User: The target is the heme-degrading monooxygenase HmoA from Actinomycetes.

Target sequence: MSRLRVLVYAAAPESDPDAVSAAYRRISEALRGTPGLLGNELLRSTLDDGAFLVMSEWESREAFEGWEQGSSHRDTTAPLRPFQDASKGRPFGIYQVVASY

Starting nanobody, numbered sequentially along the chain: EVQLVESGGGVVQPGGSLRLSCAASGFSISDYILYWYRQAAGIERELIASIIVAGVAKYVDSVKGRFTISRDNSENTMYLQMNSLRAEDTGLYYCAAFDVAGRLLNFEQYWGQGTLVTVSS

This is the structural model for those sequences.
Amino acid sequence: MSRLRVLVYAAAPESDPDAVSAAYRRISEALRGTPGLLGNELLRSTLDDGAFLVMSEWESREAFEGWEQGSSHRDTTAPLRPFQDASKGRPFGIYQVVASY
Amino acid sequence: EVQLVESGGGVVQPGGSLRLSCAASGFSISDYILYWYRQAAGIERELIASIIVAGVAKYVDSVKGRFTISRDNSENTMYLQMNSLRAEDTGLYYCAAFDVAGRLLNFEQYWGQGTLVTVSS
């Protein structure tokens, strides 16, 4: 099975520059121990002020799909939803790992 | 029935202004990311503005400073204020909405039918 990377783009309002970090902390606690989740990180853009990326890695597309279809998904991700960034159209990217070094 | 209906398009001279509206029915826009797209003849539809649930607005460079996207959740309506209009702004303007609580693997947007803006002297 190929590993999957899920990228969620987020933007903090100028009036609340810590909003995404606070939301991420709440989500990261709820995600602990999630089956098939290999890692989860909050990245802050060094080029675009207020821009963030939540990057998760899943053991497979099926593992992510199972979690997303589960009963706790909506409540777990709720803190981040107000800040999901749509400037690229989709507020997310989904990538299959096709090569590793 | 979920609908998005654009209005406010028309013919305007260069340098003029228009305000587009996008009225939603069948769902509440409060938990949605909202978008304006435009399509000139013979060109692919392009995203020009978005506003997220928390109210952060973003624009493509060609409209930044001239266009303002806004939302009024109490009226279930989104707006695009277009100032300093240019001939290149001519096109069909669409609103779209994405449910942020939706599944990422099945990304779907709701779309309006479009409202025509013509900028000509």
């Amino acid at each position: 099975m190929s590993r999957l990377r899920v990228l969620v783009y987020a933007a903090a309002p100028e009036s609340d520059p810590d909003a995404v970090s606070a939301a991420y902390r709440r989500i990261s606690e709820a995600l602990r121990g999630t089956p098939g989740l290999l890692g989860n990180e909050l990245l802050r853009s060094t080029l675009d002020d207020g821009a963030f990326l939540v990057m998760s890695e899943w053991e497979s597309r099926e593992a992510f799909e199972g979690w997303e279809q589960g009963s706790s998904h909506r409540d777990t991700t709720a803190p981040l939803r107000p800040f999901q960034d749509a400037s690229k159209g989709r507020p997310f990217g989904i990538y299959q790992v096709v090569a590793s070094y | 029935e979920v609908q998005l209906v654009e209005s406010g398009g028309g013919v305007v001279q260069p340098g003029g202004s228009l305000r587009l509206s996008c009225a939603a029915s069948g769902f509440s826009i409060s938990d949605y990311i909202l978008y304006w797209y435009r399509q000139a003849a013979g060109i692919e539809r392009e995203l020009i503005a978005s506003i997220i649930v928390a109210g952060v607005a973003k624009y493509v460079d060609s409209v930044k400073g001239r266009f303002t996207i806004s939302r009024d959740n109490s009226e279930n309506t989104m707006y695009l204020q277009m100032n300093s209009l240019r001939a290149e702004d001519t096109g069909l303007y669409y609103c779209a909405a994405f449910d942020v609580a939706g599944r990422l693997l099945n990304f779907e947007q709701y779309w309006g039918q479009g409202t025509l803006v013509t900028v000509s002297s």

Reply: Every gain, loss and neutral result here, like every structure, is computed rather than measured.

User: What does the substitution L105V in the nanobody's CDR3 do?

Reply: Predicted affinity stays about the same. L105 rests against target F64 and E65 in a helix and I94 in a strand. The shorter valine keeps the helix contacts and gives up I94, apparently at little cost. The starting design remains the template, the best design so far on which each step builds.

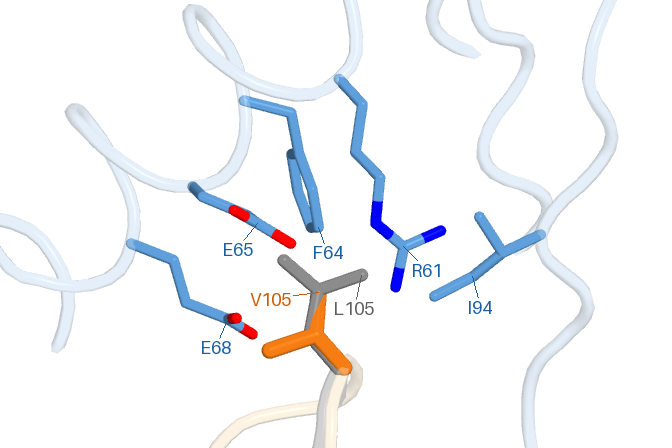
L105V near target R61, F64, E65, E68 and I94, with the old side chain gray, the new one orange and target residues blue. Dashes in these pictures mark polar contacts in a single prediction; the text goes by what most predictions agree on, which may be fewer bonds.

User: What about S50E in CDR2, with V100N and F107Q in CDR3?

Reply: This variant is predicted to bind worse. S50 touches target A86; glutamate adds hydrogen bonds to that loop's backbone but brings its negative charge near target D85. N100 bonds to the backbone of target R81, while Q107 loses target R90 and binder Y35 loses target G89. Repulsion may contribute, though the substitutions cannot be separated.

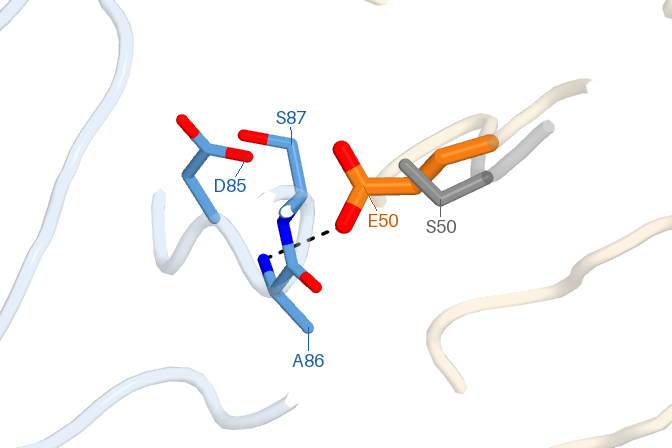
S50E beside target D85, A86 and S87.

User: How do V53I, K58R and V100I fare together?

Reply: They come out behind in the prediction. In CDR2, position 53 shifts from target P82 to R81, and R58 preserves lysine's salt bridge to target D85. I100 extends beyond target R81 to Q84, P91 and F92, while binder I33 loses Q84. These contacts do not clearly explain the decline.

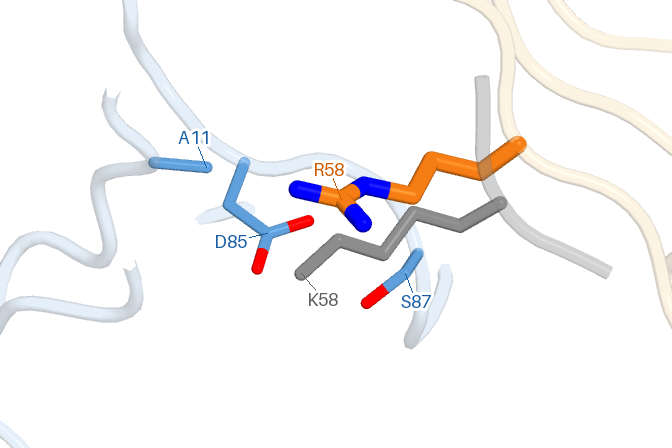
K58R with target A11, D85 and S87.

User: And R103Y alone, in CDR3?

Reply: The modelled interaction is essentially unchanged, so the template keeps R103. Arginine lies against target E68 and Q69, whereas tyrosine touches only E68. A positive charge therefore seems dispensable here, despite the acidic neighbour.

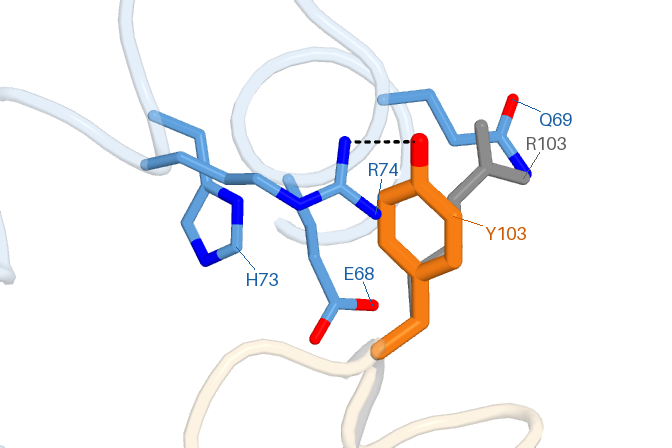
R103Y near target E68, Q69, H73 and R74.

User: What happens with V53L, V100W and L104Y?

Reply: Predicted affinity decreases. L53 adds target R81 to its P82 contact, and Y104 adds target F64 while keeping E68 and F92. Where V100 meets only target R81, tryptophan also reaches P91 and F92 and hydrogen-bonds to Q84. The contacts reveal no culprit, but they show that touching more of the target need not help.

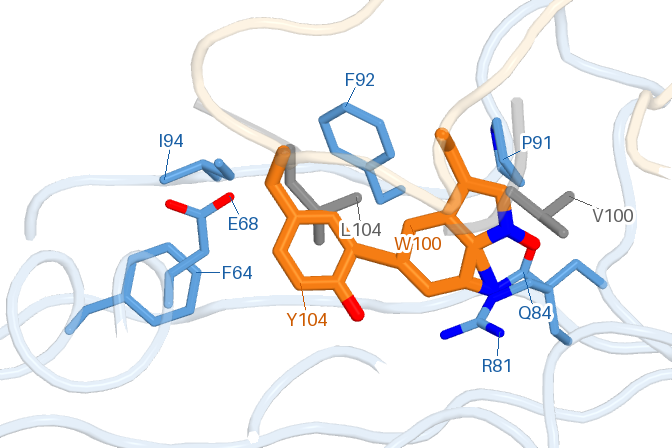
L104Y and V100W among target F64, E68, R81, Q84, P91 and F92.

User: What does F107L do by itself?

Reply: It is predicted to destabilize the complex. F107 lies against target R90 and F92, and leucine retains only F92. A flat ring can offer a broad surface to both an arginine and another ring, so branched leucine plausibly fits this template less well, although both side chains are hydrophobic.

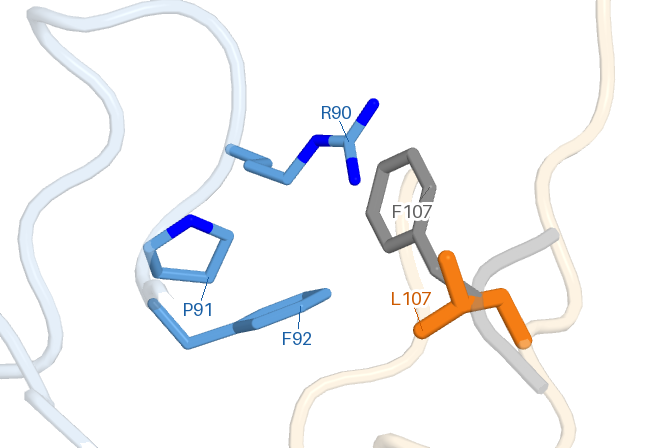
F107L beside target R90, P91 and F92.

User: How about I33L in CDR1 with V53Y?

Reply: The pair is predicted to bind worse. In the template, I33 contacts target Q84, A86 and P91, and V53 contacts target P82. The variant cannot be placed reliably on the target, so its contacts are unknown. Altered branching at 33 or extra bulk at 53 might disturb the fit, but that is conjecture.

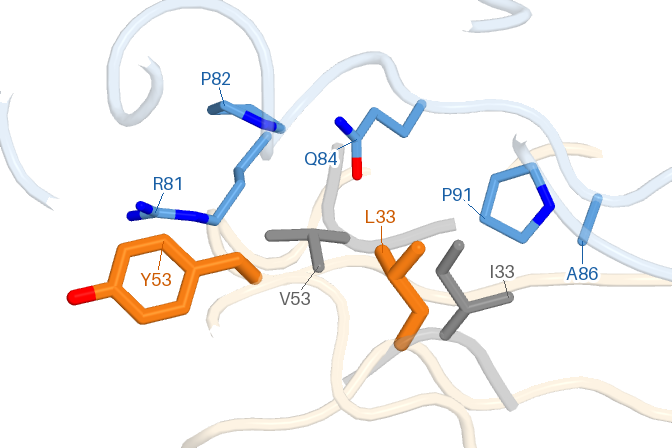
I33L and V53Y with target R81, P82, Q84, A86 and P91.

User: What comes of V100I with L104E?

Reply: The modelled interaction gets weaker. I100 touches target R81 just as valine does. E104 keeps leucine's contact with target F92 and its backbone hydrogen bond to target E68, but places a carboxylate close to that glutamate. Repulsion is a reasonable inference, although this step does not isolate it.

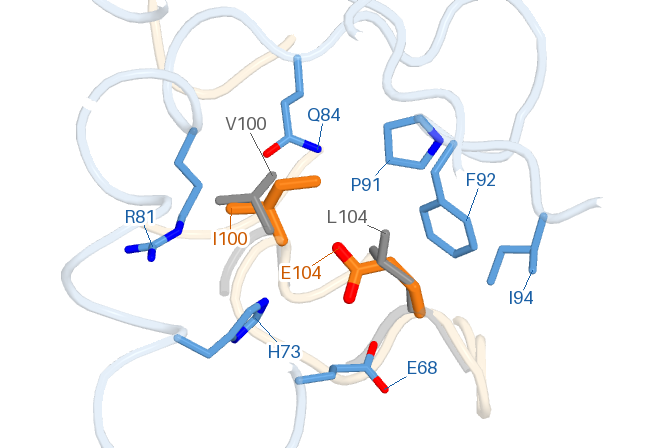
L104E and V100I near target E68, H73, R81, Q84 and F92.

User: And I52H in CDR2 with R103K?

Reply: This combination comes out behind in the prediction. I52 lies along target F83, Q84 and D85. Histidine instead touches target P82 and Q84 and bonds to the backbone of R81 and Q84. Meanwhile, K103 loses target Q69, and binder I33 loses target Q84 and P91. The new hydrogen bonds may not repay the lost packing.

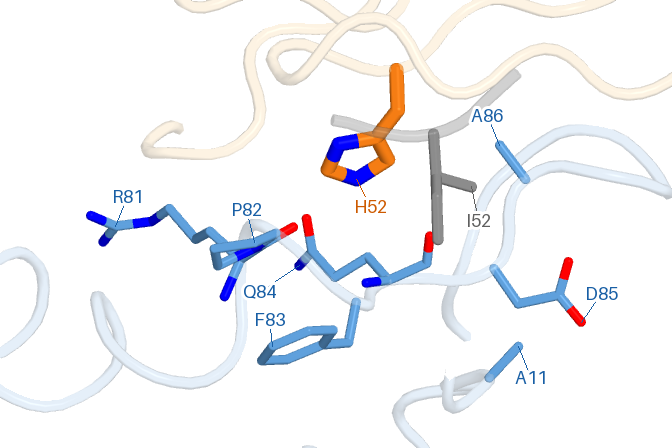
I52H with target A11 and the stretch from R81 to A86.

User: What do I52V, F98D and F107Y do?

Reply: Together they are predicted to destabilize the complex. V52 only grazes the stretch that isoleucine covers, and D98 in CDR3 hardly reaches target P91, against which F98 rests. Y107 adds target P91 to R90 and F92. Thinner nonpolar packing at 52 and 98 could account for the result, though neither is changed alone.

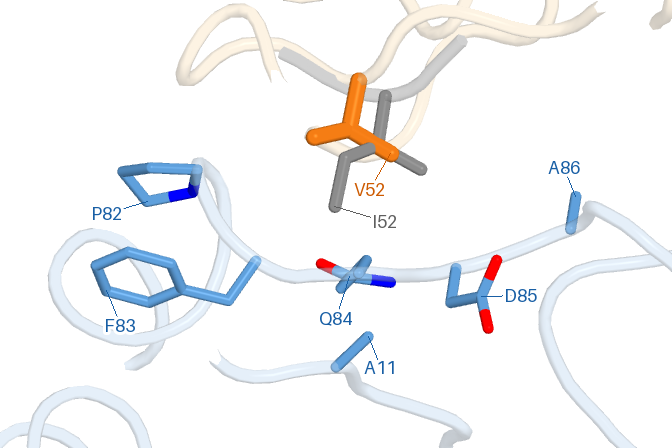
I52V near target A11, P82, F83, Q84 and D85.

User: What if F107Y comes with I52L and V53I?

Reply: Predicted affinity holds roughly level, and the starting design is still the template. L52 preserves the contacts with target F83, Q84 and D85, I53 adds target R81, and Y107 gains a hydrogen bond to target R90. These conservative substitutions seem to maintain the packing without a net benefit.

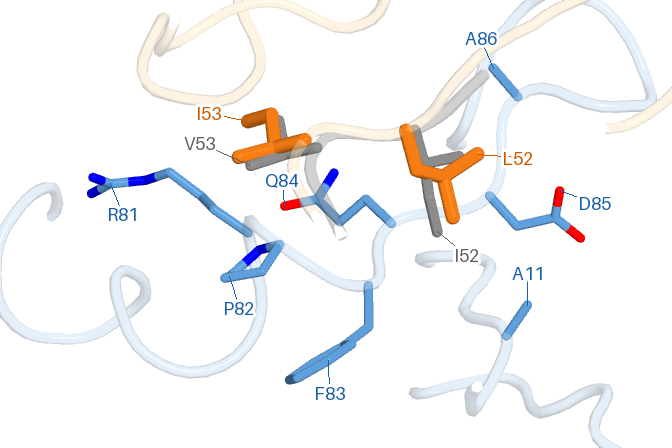
I52L and V53I beside target R81, P82, F83, Q84 and D85.

User: How does the step with Y35F, V53I and G102D turn out?

Reply: It is predicted to bind better, and all three substitutions enter the template. In CDR1, F35 keeps target A86 but loses tyrosine's hydrogen bond to the backbone of target G89. I53 still rests on target P82. In CDR3, G102 skims target H73, whereas D102 has no consistent partner. Elsewhere, framework L47 gains target S87 and binder V100 gains target Q84, while binder S50 loses A86. The contacts offer no clear explanation, and no single substitution earns the credit.

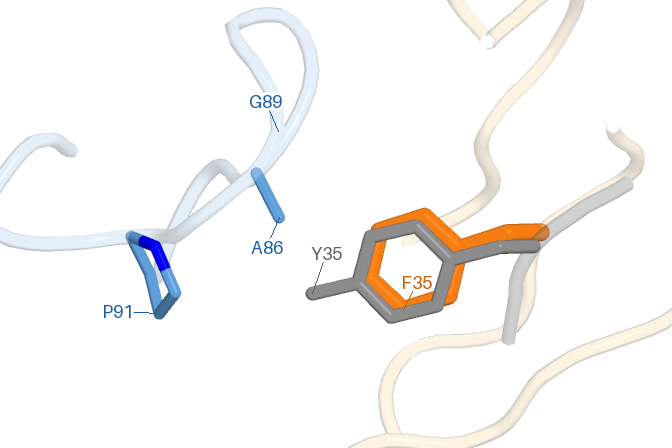
Y35F with target A86, G89 and P91.

User: What does I53R do to this template?

Reply: Predicted affinity decreases, so I53 stays. Arginine maintains the contact with target P82 but puts a positive charge near target R81. Repulsion is the likely cost, which an uncharged valine or isoleucine avoids while still covering the proline ring.

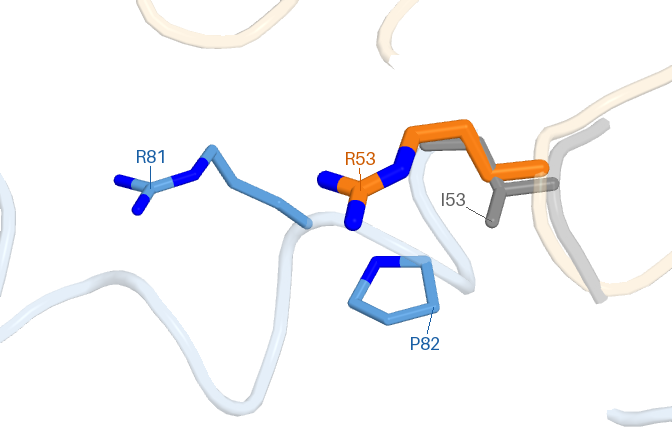
I53R beside target R81 and P82.

User: And V56I in CDR2 with L105H?

Reply: The prediction is close to a tie, and neither is kept. I56 spreads from target P13 to A11 and A12. H105 gives up leucine's contacts with target R61, F64 and I94, keeps E65, and adds a side-chain hydrogen bond to E68. The gains and losses may offset each other.

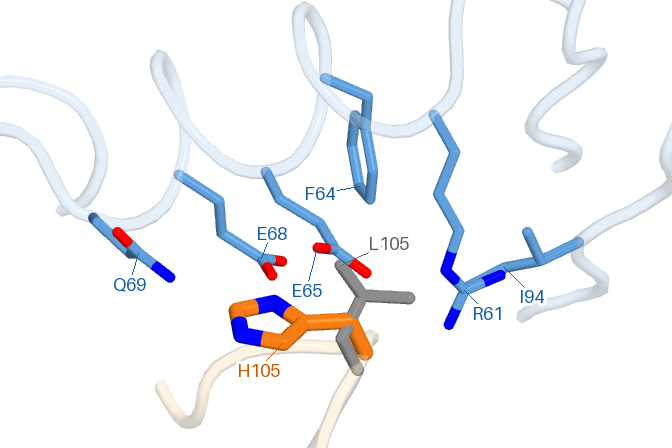
L105H among target R61, F64, E65, E68, Q69 and I94.

User: What is the effect of I52N alone?

Reply: The modelled interaction gets stronger, and N52 joins the template. Isoleucine here touches target F83 and Q84. Asparagine stays against F83 and hydrogen-bonds to the backbone of target A11 and F83. Nearby, binder I53 gains a backbone-to-backbone bond with target P82 and binder V56 reaches A11, although binder F98 and L105 lose some contacts. The short amide, able to donate and accept hydrogen bonds, seems well placed to bridge two target segments. Geometry probably matters, since H52 also bonds to the target backbone, at other residues, in a variant that falls behind.

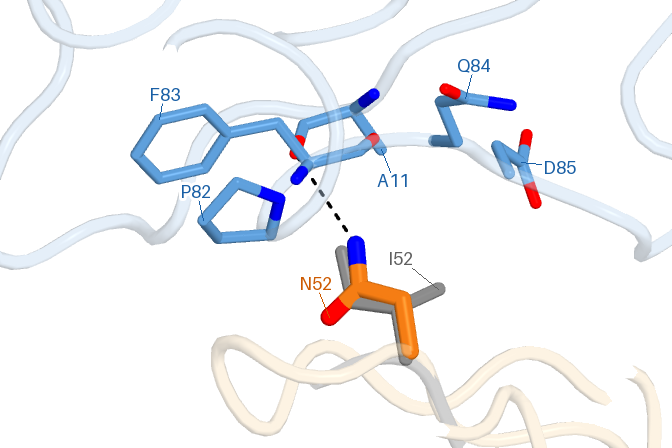
I52N with target A11, P82, F83, Q84 and D85.

User: What about L105Q with F107Q?

Reply: The complex is predicted to be about as stable as before, and the template stands. Q105 trades target F64 and E65 for a hydrogen bond to R61 while keeping I94. Q107 loses target R90 and only brushes P91 and F92. The new bond might compensate, but in any case the ring at 107 does not appear essential in every setting.

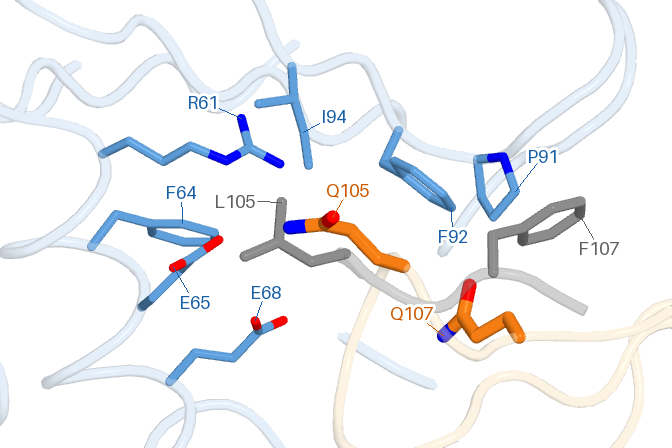
L105Q and F107Q near target R61, F64, E65, P91, F92 and I94.

User: How do I53V and L104A fare?

Reply: They come out ahead in the prediction and are both carried forward, returning position 53 to valine. V53 keeps the packing and backbone bond with target P82. A104, like leucine, touches target F92 and bonds through its backbone to target E68. Binder F98 regains F92, and binder R103 gains a bond to the E68 backbone. Smaller side chains may let the loops settle more closely, but neither substitution is isolated.

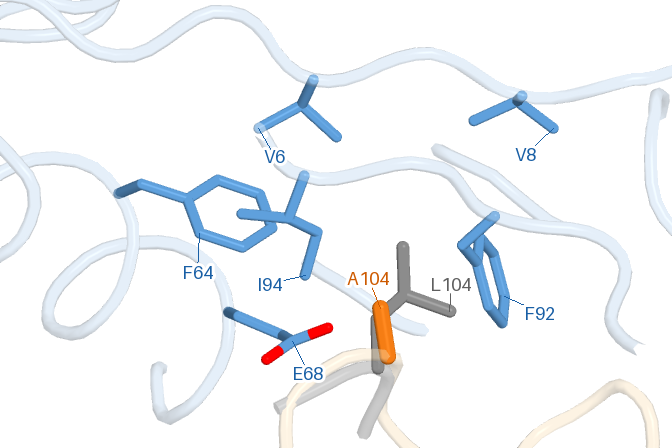
L104A with target V6, V8, F64, E68, F92 and I94.

User: Which design is best overall, and what does this target want from a binder?

Reply: The best carries Y35F, I52N, G102D and L104A. It is predicted to bind far better than the starting design, with a confidently modelled interface.

Its sequence: EVQLVESGGGVVQPGGSLRLSCAASGFSISDYILFWYRQAAGIERELIASINVAGVAKYVDSVKGRFTISRDNSENTMYLQMNSLRAEDTGLYYCAAFDVADRALNFEQYWGQGTLVTVSS

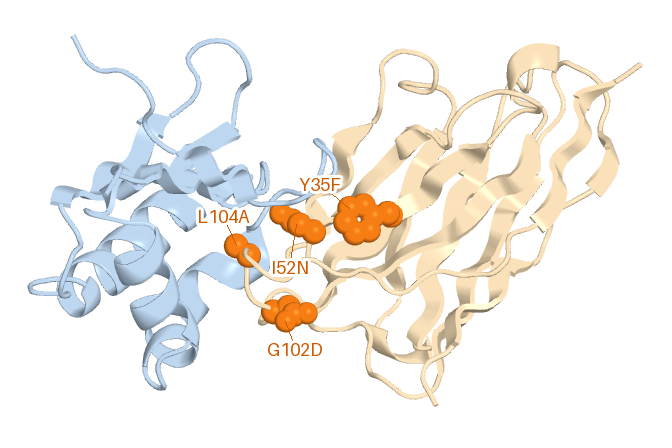
The whole final complex, with the target pale blue, the binder pale orange and side chains that differ from the start as orange spheres.

The predictions favor a CDR2 that engages the target's backbone. The clearest single gain is asparagine at 52, bonding to target A11 and F83. Beside it, small nonpolar V53 and A54 rest on target P82 and form backbone bonds with it. In CDR1, hydrophobic I33 and F35 cover the target loop around A86.

In CDR3, the favored design places aromatic F98 and F107 against target R90 to F92, and compact V100 and A101 against target R81. Binder residues 103 to 105 hold the helix around target E68. Alanine suffices at 104, where the hydrogen bond comes from the backbone. Position 103 tolerates tyrosine, and 105 accepts valine or, alongside other substitutions, histidine or glutamine.

The predictions argue against placing like charges together: arginine at 53 near target R81 and, less certainly, glutamate at 50 or 104 near target D85 or E68. They also disfavor leucine at 107, combined enlargement of 53, 100 and 104, and combinations that thin the packing at 52 and 98. Overall, they favor compact side chains and well-placed bonds to the target's backbone over added bulk.